Substitutions in a minibinder against HypA

The target is the hydrogenase maturation factor HypA from Gammaproteobacteria.

Target sequence: MHELSLCQNLIDQLTDLTNTHHAVAVARVEVQVGVLSGVEAQLLQSAFTLARAGTVADAAELITEVTTPRVSCRWCGAESDTPPNNLCCLACDSFDTQLIRGHELILARVELVKNEPLTL

Starting binder sequence: QTLKELIEEAKELVEENKDKDWDDIDFSVKDKDNGKLSITFEESGNILLFDLMNFLYAYEDEIYEEFSEEALELVLKEIIEEFKKAIQ

All structures and binding effects described here are computed and await experimental testing.

Trial 1. Following N46→L/I47→M/F50→L, the binder is predicted to bind more strongly than the starting design, and becomes the parent. Its L46 gains contact with target Q13, M47 extends from target L107 to L105 and I106, and L50 still meets target L6 and L105. Broader nonpolar packing may explain the gain, though no single substitution can be credited.

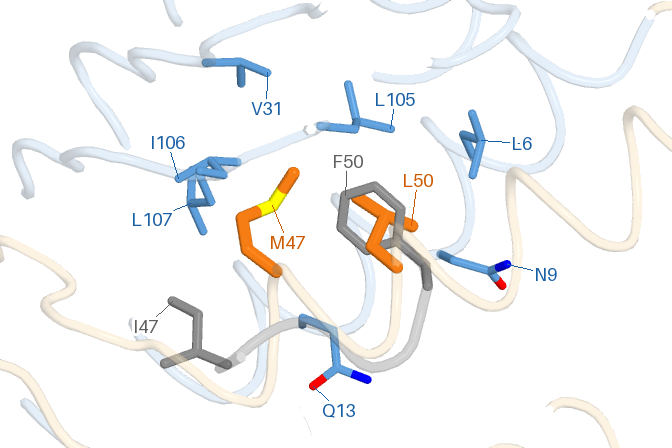
F50→L and I47→M near target L6 and L105–L107, with old side chains gray, new ones orange and target residues blue. Dashes in these pictures mark polar contacts in a single prediction; the text counts only contacts that most of the models share.

Trial 2. After K32→D, the modelled binder holds on about as tightly as the parent, which is retained. The lysine pairs with target E111 but lies near the like-charged R109, whereas aspartate only grazes target K114. Losing an attraction and a repulsion together may leave little net change.

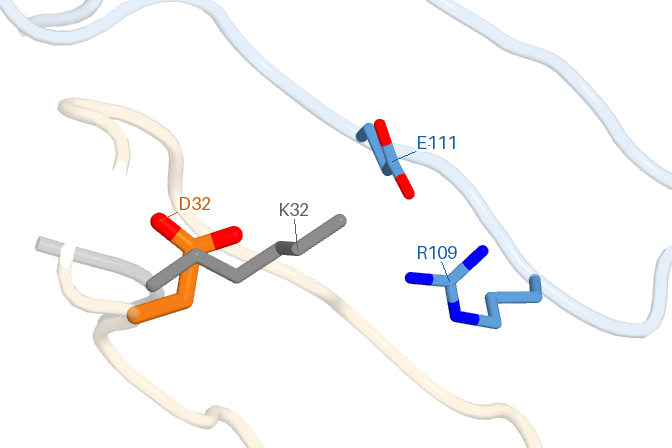
K32→D beside target R109 and E111.

Trial 3. Here L37→N/D51→R/E78→I is examined. Predicted binding is greatly diminished, and the variant finds no reliable placement. In the parent, these positions contact target L112 and K114, E104 and L105, and Q98, L99 and H103, respectively. Three separate patches change at once, leaving the cause unresolved.

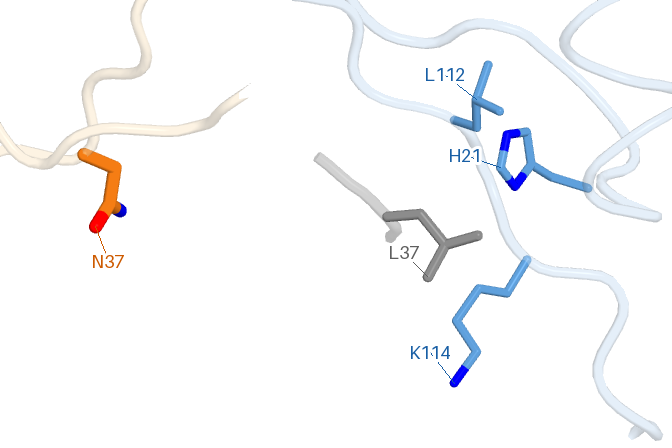
L37→N, superposed on the parent's pose, near target H21, L112 and K114.

Trial 4. Following K36→L/N54→K, the binder is expected to bind far more weakly, and its position becomes uncertain. The parent's K36 rests on target A27, while its N54 lies against target L6 and L105 and hydrogen-bonds to the S37 backbone. A long, charged lysine may fit that partly nonpolar site poorly.

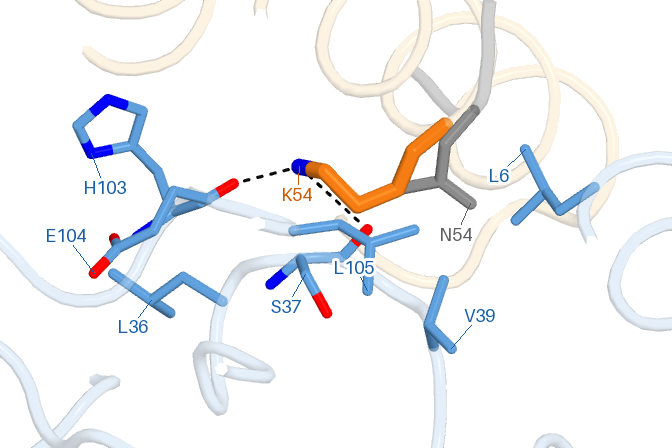
N54→K near target L6, S37 and L105.

Trial 5. After I39→D/N54→M/L74→F, the predicted hold is far looser than the parent's, with no dependable binding arrangement. Aspartate puts a charge where binder I39 meets target L17, H21 and L112. Methionine cannot reproduce the side-chain hydrogen bonding of N54, and phenylalanine adds bulk beside target L87. Any of these could contribute.

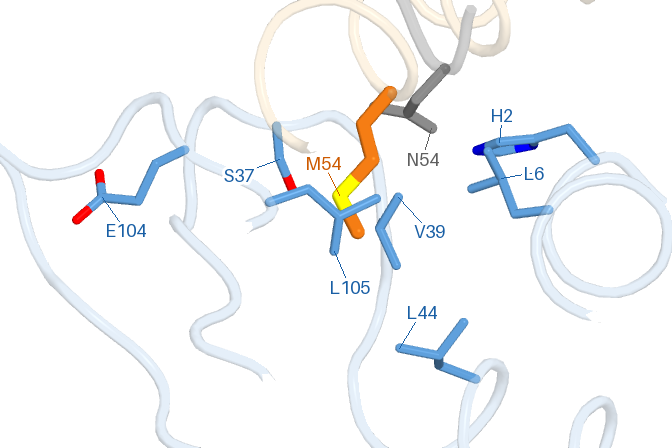
N54→M, superposed on the parent's pose, near target L6, S37 and L105.

Trial 6. Here K36→Y is examined. Computed binding is diminished, so the parent stays. Tyrosine keeps the lysine's contact with target A27 and adds V113, while binder I79 reaches target H103. These added contacts do not explain the loss.

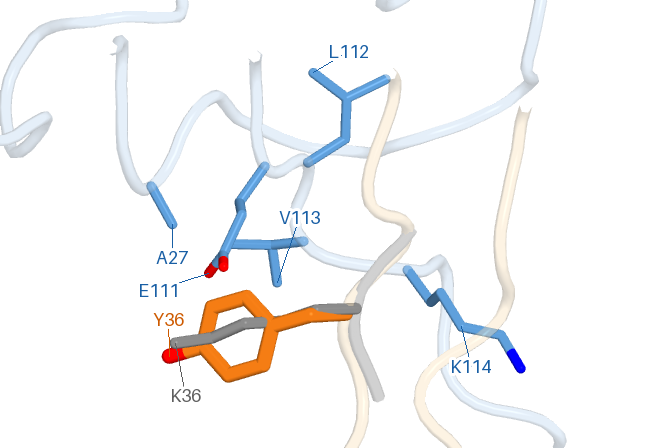
K36→Y beside target A27 and V113.

Trial 7. Following D51→T, the binder is predicted to bind more strongly, and becomes the parent. Threonine preserves the packing against target L105 and the hydrogen bond to its backbone, but no longer touches target E104. The benefit plausibly comes from removing a negative charge beside that glutamate.

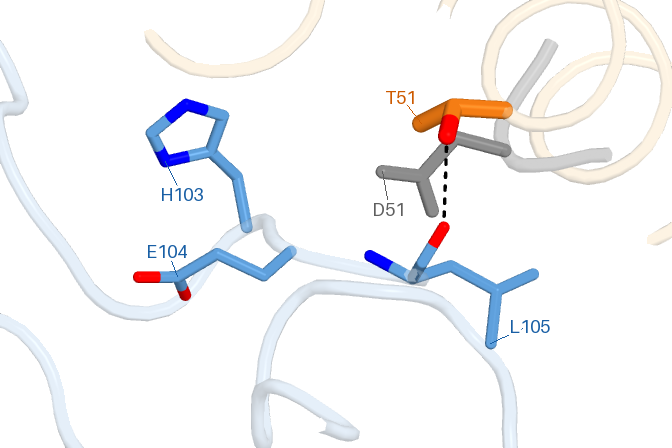
D51→T beside target H103, E104 and L105.

Trial 8. After A58→S/E78→S/E82→Y, the modelled hold is far looser, and the binder cannot be placed reliably. The parent's A58 only brushes target H2 and G38, but its E78 and E82 hydrogen-bond to target Q98 and H103, respectively. Replacing both glutamates may undo this polar attachment.

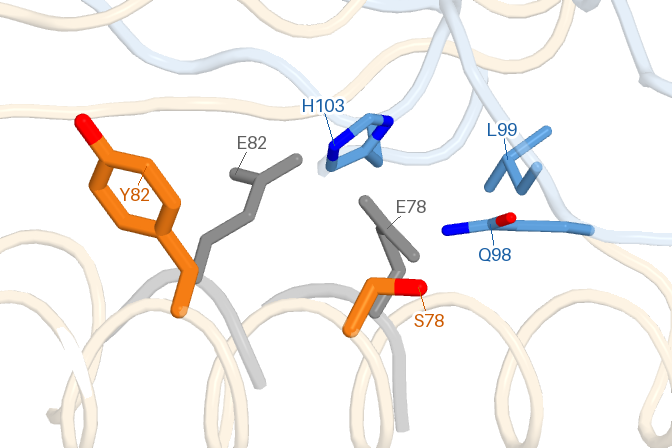
E78→S and E82→Y, superposed on the parent's pose, near target Q98, L99 and H103.

Trial 9. Here F27→Y/K36→Y/V75→I is examined. Predicted binding is enhanced, and all three are carried forward. Binder Y27 keeps its contact with target H21, adds a hydrogen bond to it and reaches L17. Binder Y36 again spans target A27 and V113, and I75, like valine, meets target L36 and L99. Since K36→Y alone was unfavorable in an earlier parent, the gain may lie with its companions or depend on context.

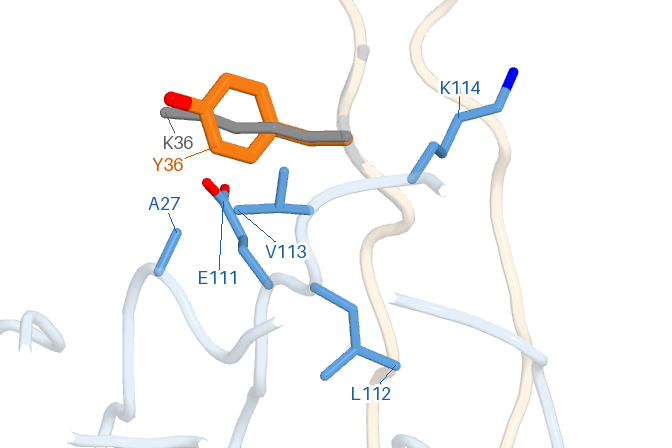
K36→Y near target A27 and V113.

Trial 10. Following L37→I/L74→I, the binder is expected to bind more strongly, and becomes the parent. Its I37 retains the backbone hydrogen bond to target L112 and contact with K114, and I74 still meets target L87. Binder V29 and I39 gain contact with target H21, although a few contacts elsewhere lapse. Isoleucine's preference for strands may help at position 37, but neither substitution is tested alone.

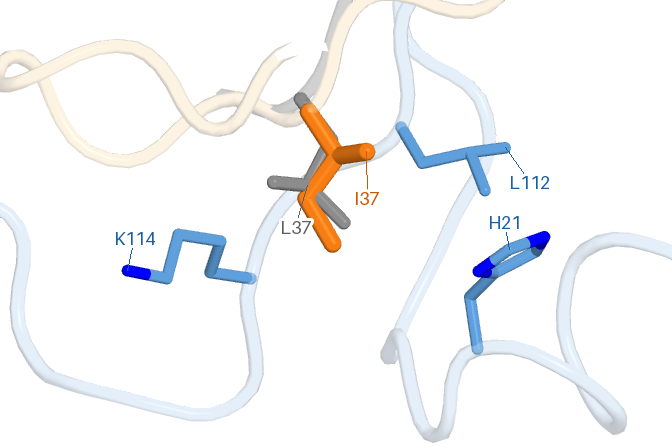
L37→I near target H21, L112 and K114.

Trial 11. After D19→N/I37→E/E78→Q, the computed hold is far looser than the parent's. Binder position 19 has no lasting target contact either way, and Q78 keeps the hydrogen bond to target Q98. Binder E37 bonds to target H21 and K114, but binder V29 loses H21 and D31 loses its salt bridge to K114. This rearrangement is a plausible cause.

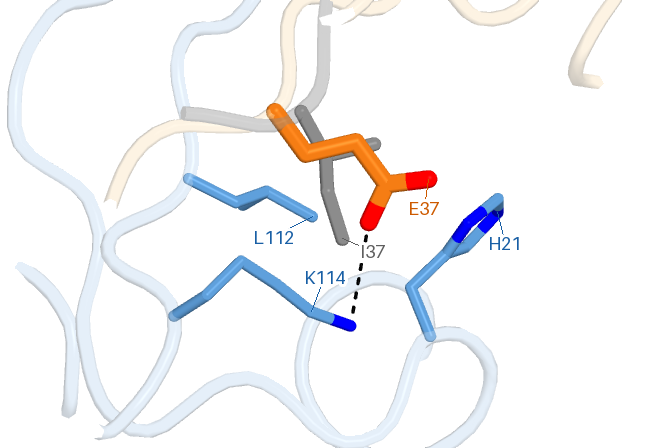
E37 replacing I37 near target H21, L112 and K114.

Trial 12. Here I37→E is examined alone. Predicted binding is greatly diminished. Glutamate again forms a hydrogen bond to target H21 and a salt bridge to K114, while binder V29 and D31 lose these partners. This substitution could therefore account for the preceding result: its new bonds apparently fail to repay the loss of nonpolar packing and established contacts.

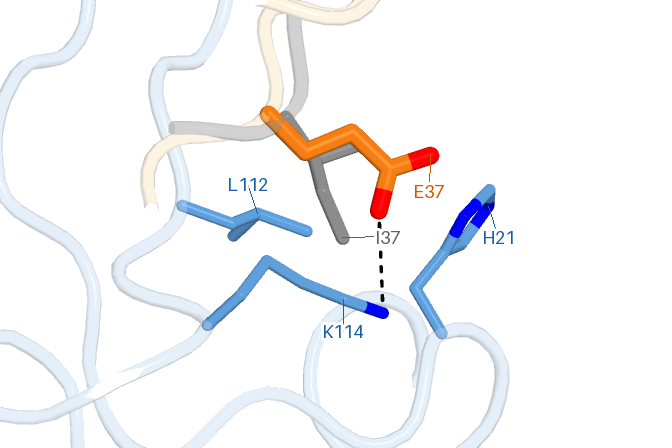
I37→E beside target H21, L112 and K114.

Trial 13. Following I39→R/Y64→W/F67→Y, the binder is predicted to bind far more weakly. Its R39 hydrogen-bonds to target H21 and reaches L17 but leaves L112, and binder V29 and D31 lose their contacts. Binder W64 lacks the tyrosine's hydrogen bonds to the backbone of target L36 and G38, while Y67 keeps the phenylalanine's partners. Both the charge at 39 and the missing bonds are suspects.

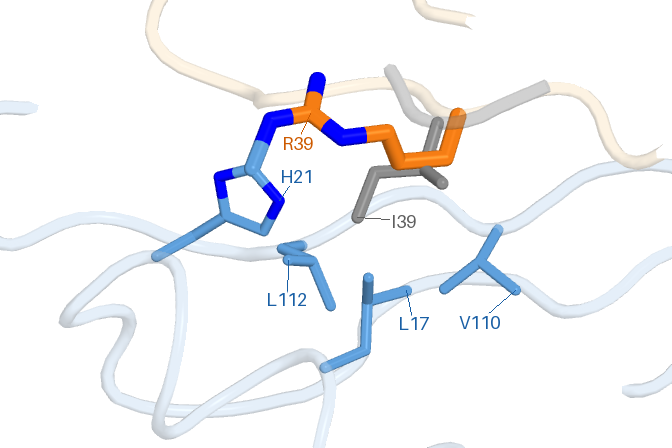
I39→R near target L17, H21, V110 and L112.

Trial 14. After T40→D, the modelled binder holds on more loosely than the parent. Threonine scarcely meets target A108 and R109, whereas aspartate forms a salt bridge with R109. Aspartate's poor strand propensity, or the cost of shedding its water, may outweigh that attraction.

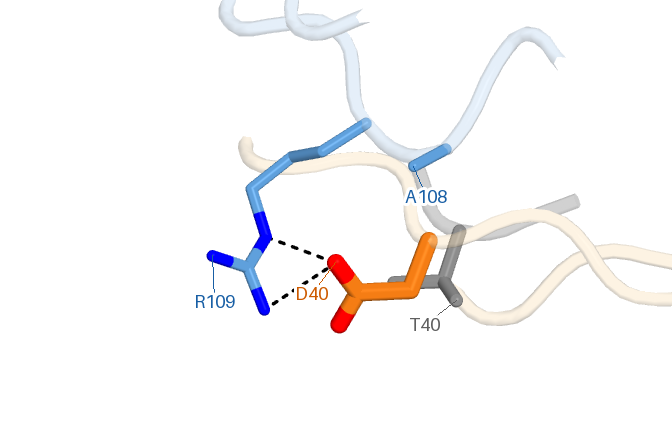
T40→D beside target A108 and R109.

Trial 15. Here D31→S/N34→A/Y57→R is examined. Expected binding is greatly diminished. Binder S31 forfeits the packing and salt bridge with target K114, position 34 has no persistent contact either way, and R57 replaces an aromatic ring against target H2. The lost charge pair and the lost ring are both plausible causes.

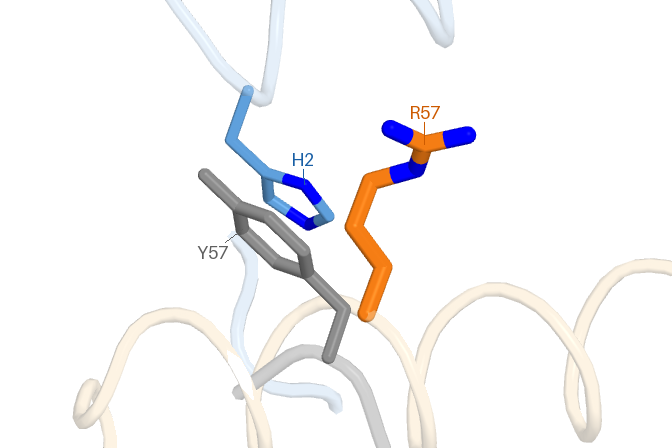
Y57→R beside target H2.

Trial 16. Following I37→L/M47→F/I74→F, the binder is predicted to bind far more weakly. Its L37 and F47 keep their predecessors' partners, and F74 spreads from target L87 to T97, Q98 and L99, while contacts with target N85 and F95 disappear elsewhere. Leucine served at 37 in earlier parents, so the size of the loss suggests that the bulky rings contribute.

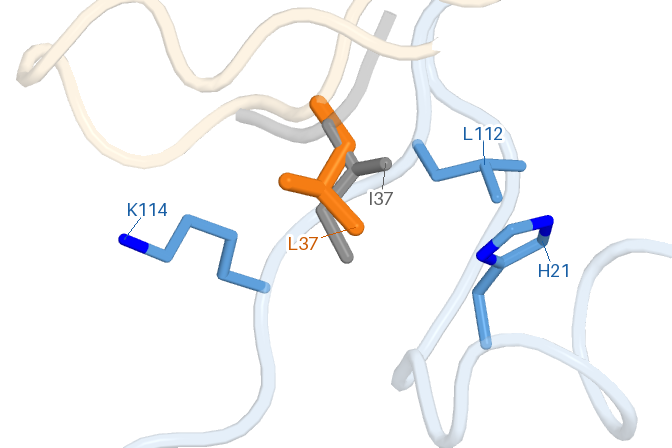
I37→L near target H21, L112 and K114.

Trial 17. After I63→Y/F67→W, the computed hold is looser than the parent's. Binder Y63 meets target G38 and E40, where isoleucine only skims G38, and W67 retains target L36, P84 and N85. The contacts offer no clear reason for the decline.

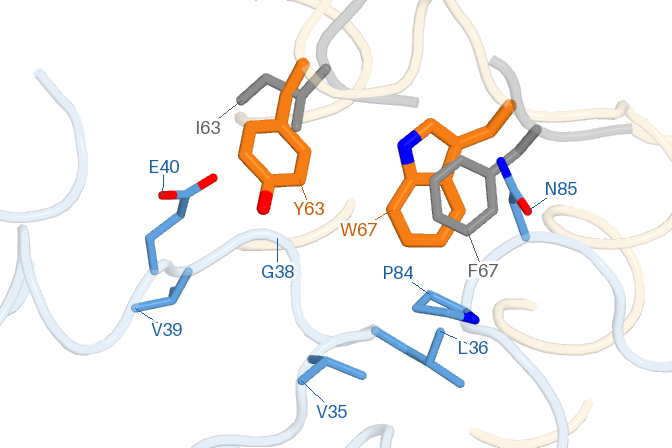
I63→Y and F67→W near target L36, G38, E40, P84 and N85.

Trial 18. Here I37→E/N54→Q is examined. Predicted binding is greatly diminished. Binder E37 repeats its rearrangement around target H21 and K114. Binder Q54 keeps a hydrogen bond to target H2, but trades L105 for V39 and shifts its backbone partner from S37 to G38. Since I37→E alone causes a large loss, the glutamine's own effect is unknown.

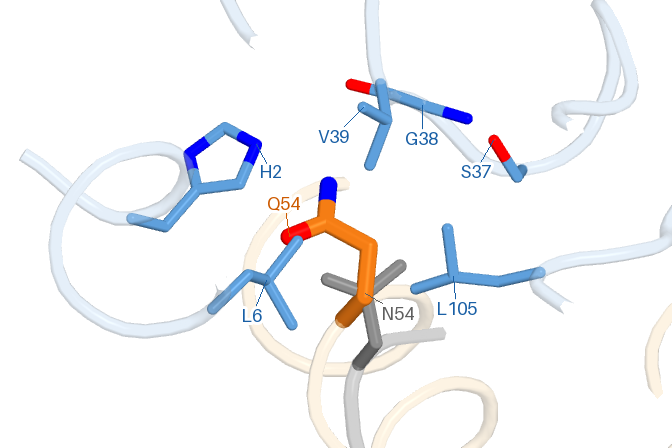
N54→Q near target H2, S37, G38, V39 and L105.

The best design overall comes from trial 10 and is predicted to bind far more strongly than the start. It carries F27→Y/K36→Y/L37→I/N46→L/I47→M/F50→L/D51→T/L74→I/V75→I.

Final binder sequence: QTLKELIEEAKELVEENKDKDWDDIDYSVKDKDNGYISITFEESGLMLLLTLMNFLYAYEDEIYEEFSEEALEIILKEIIEEFKKAIQ

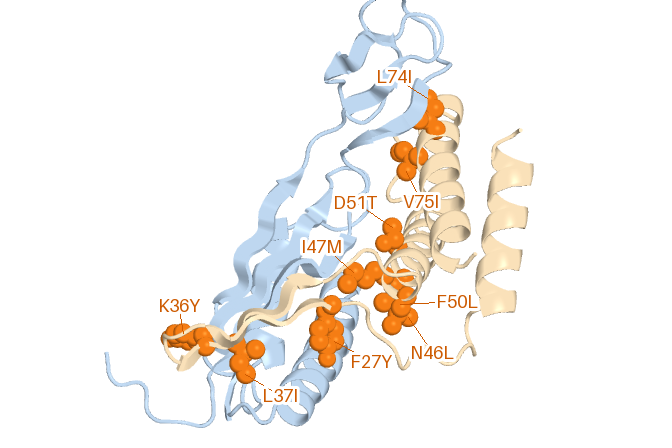
The final complex, with the target pale blue, the binder pale orange and side chains that differ from the start as orange spheres.

The predictions favor a binder whose strand, at positions 35 to 41, pairs backbone to backbone with target A108, V110, L112 and K114. Nonpolar side chains suit binder positions 37, 39 and 41, with isoleucine at the first two and phenylalanine at the third. Alongside them, binder Y27 hydrogen-bonds to target H21 and D31 pairs with target K114.

On the binder's helices and the intervening loop, the favored design places M47 against target I106 and L107, neutral T51 against L105, and N54 and Y57 against H2. Its Y64 and F67 cover target L36, G38 and P84, its aliphatic I74 and I75 meet target L87 and L99, and its E78 and E82 hydrogen-bond to target Q98 and H103. Most of these preferences rest on modelled contacts and combined substitutions.

The clearest things to avoid, according to the predictions, are glutamate at binder position 37, aspartate at 40 and a return to aspartate at 51. More tentatively, they disfavor charge at 39, longer side chains at 54, and larger or newly introduced rings at 47, 63, 64, 67 and 74. An added contact or salt bridge does not by itself improve predicted binding to this target.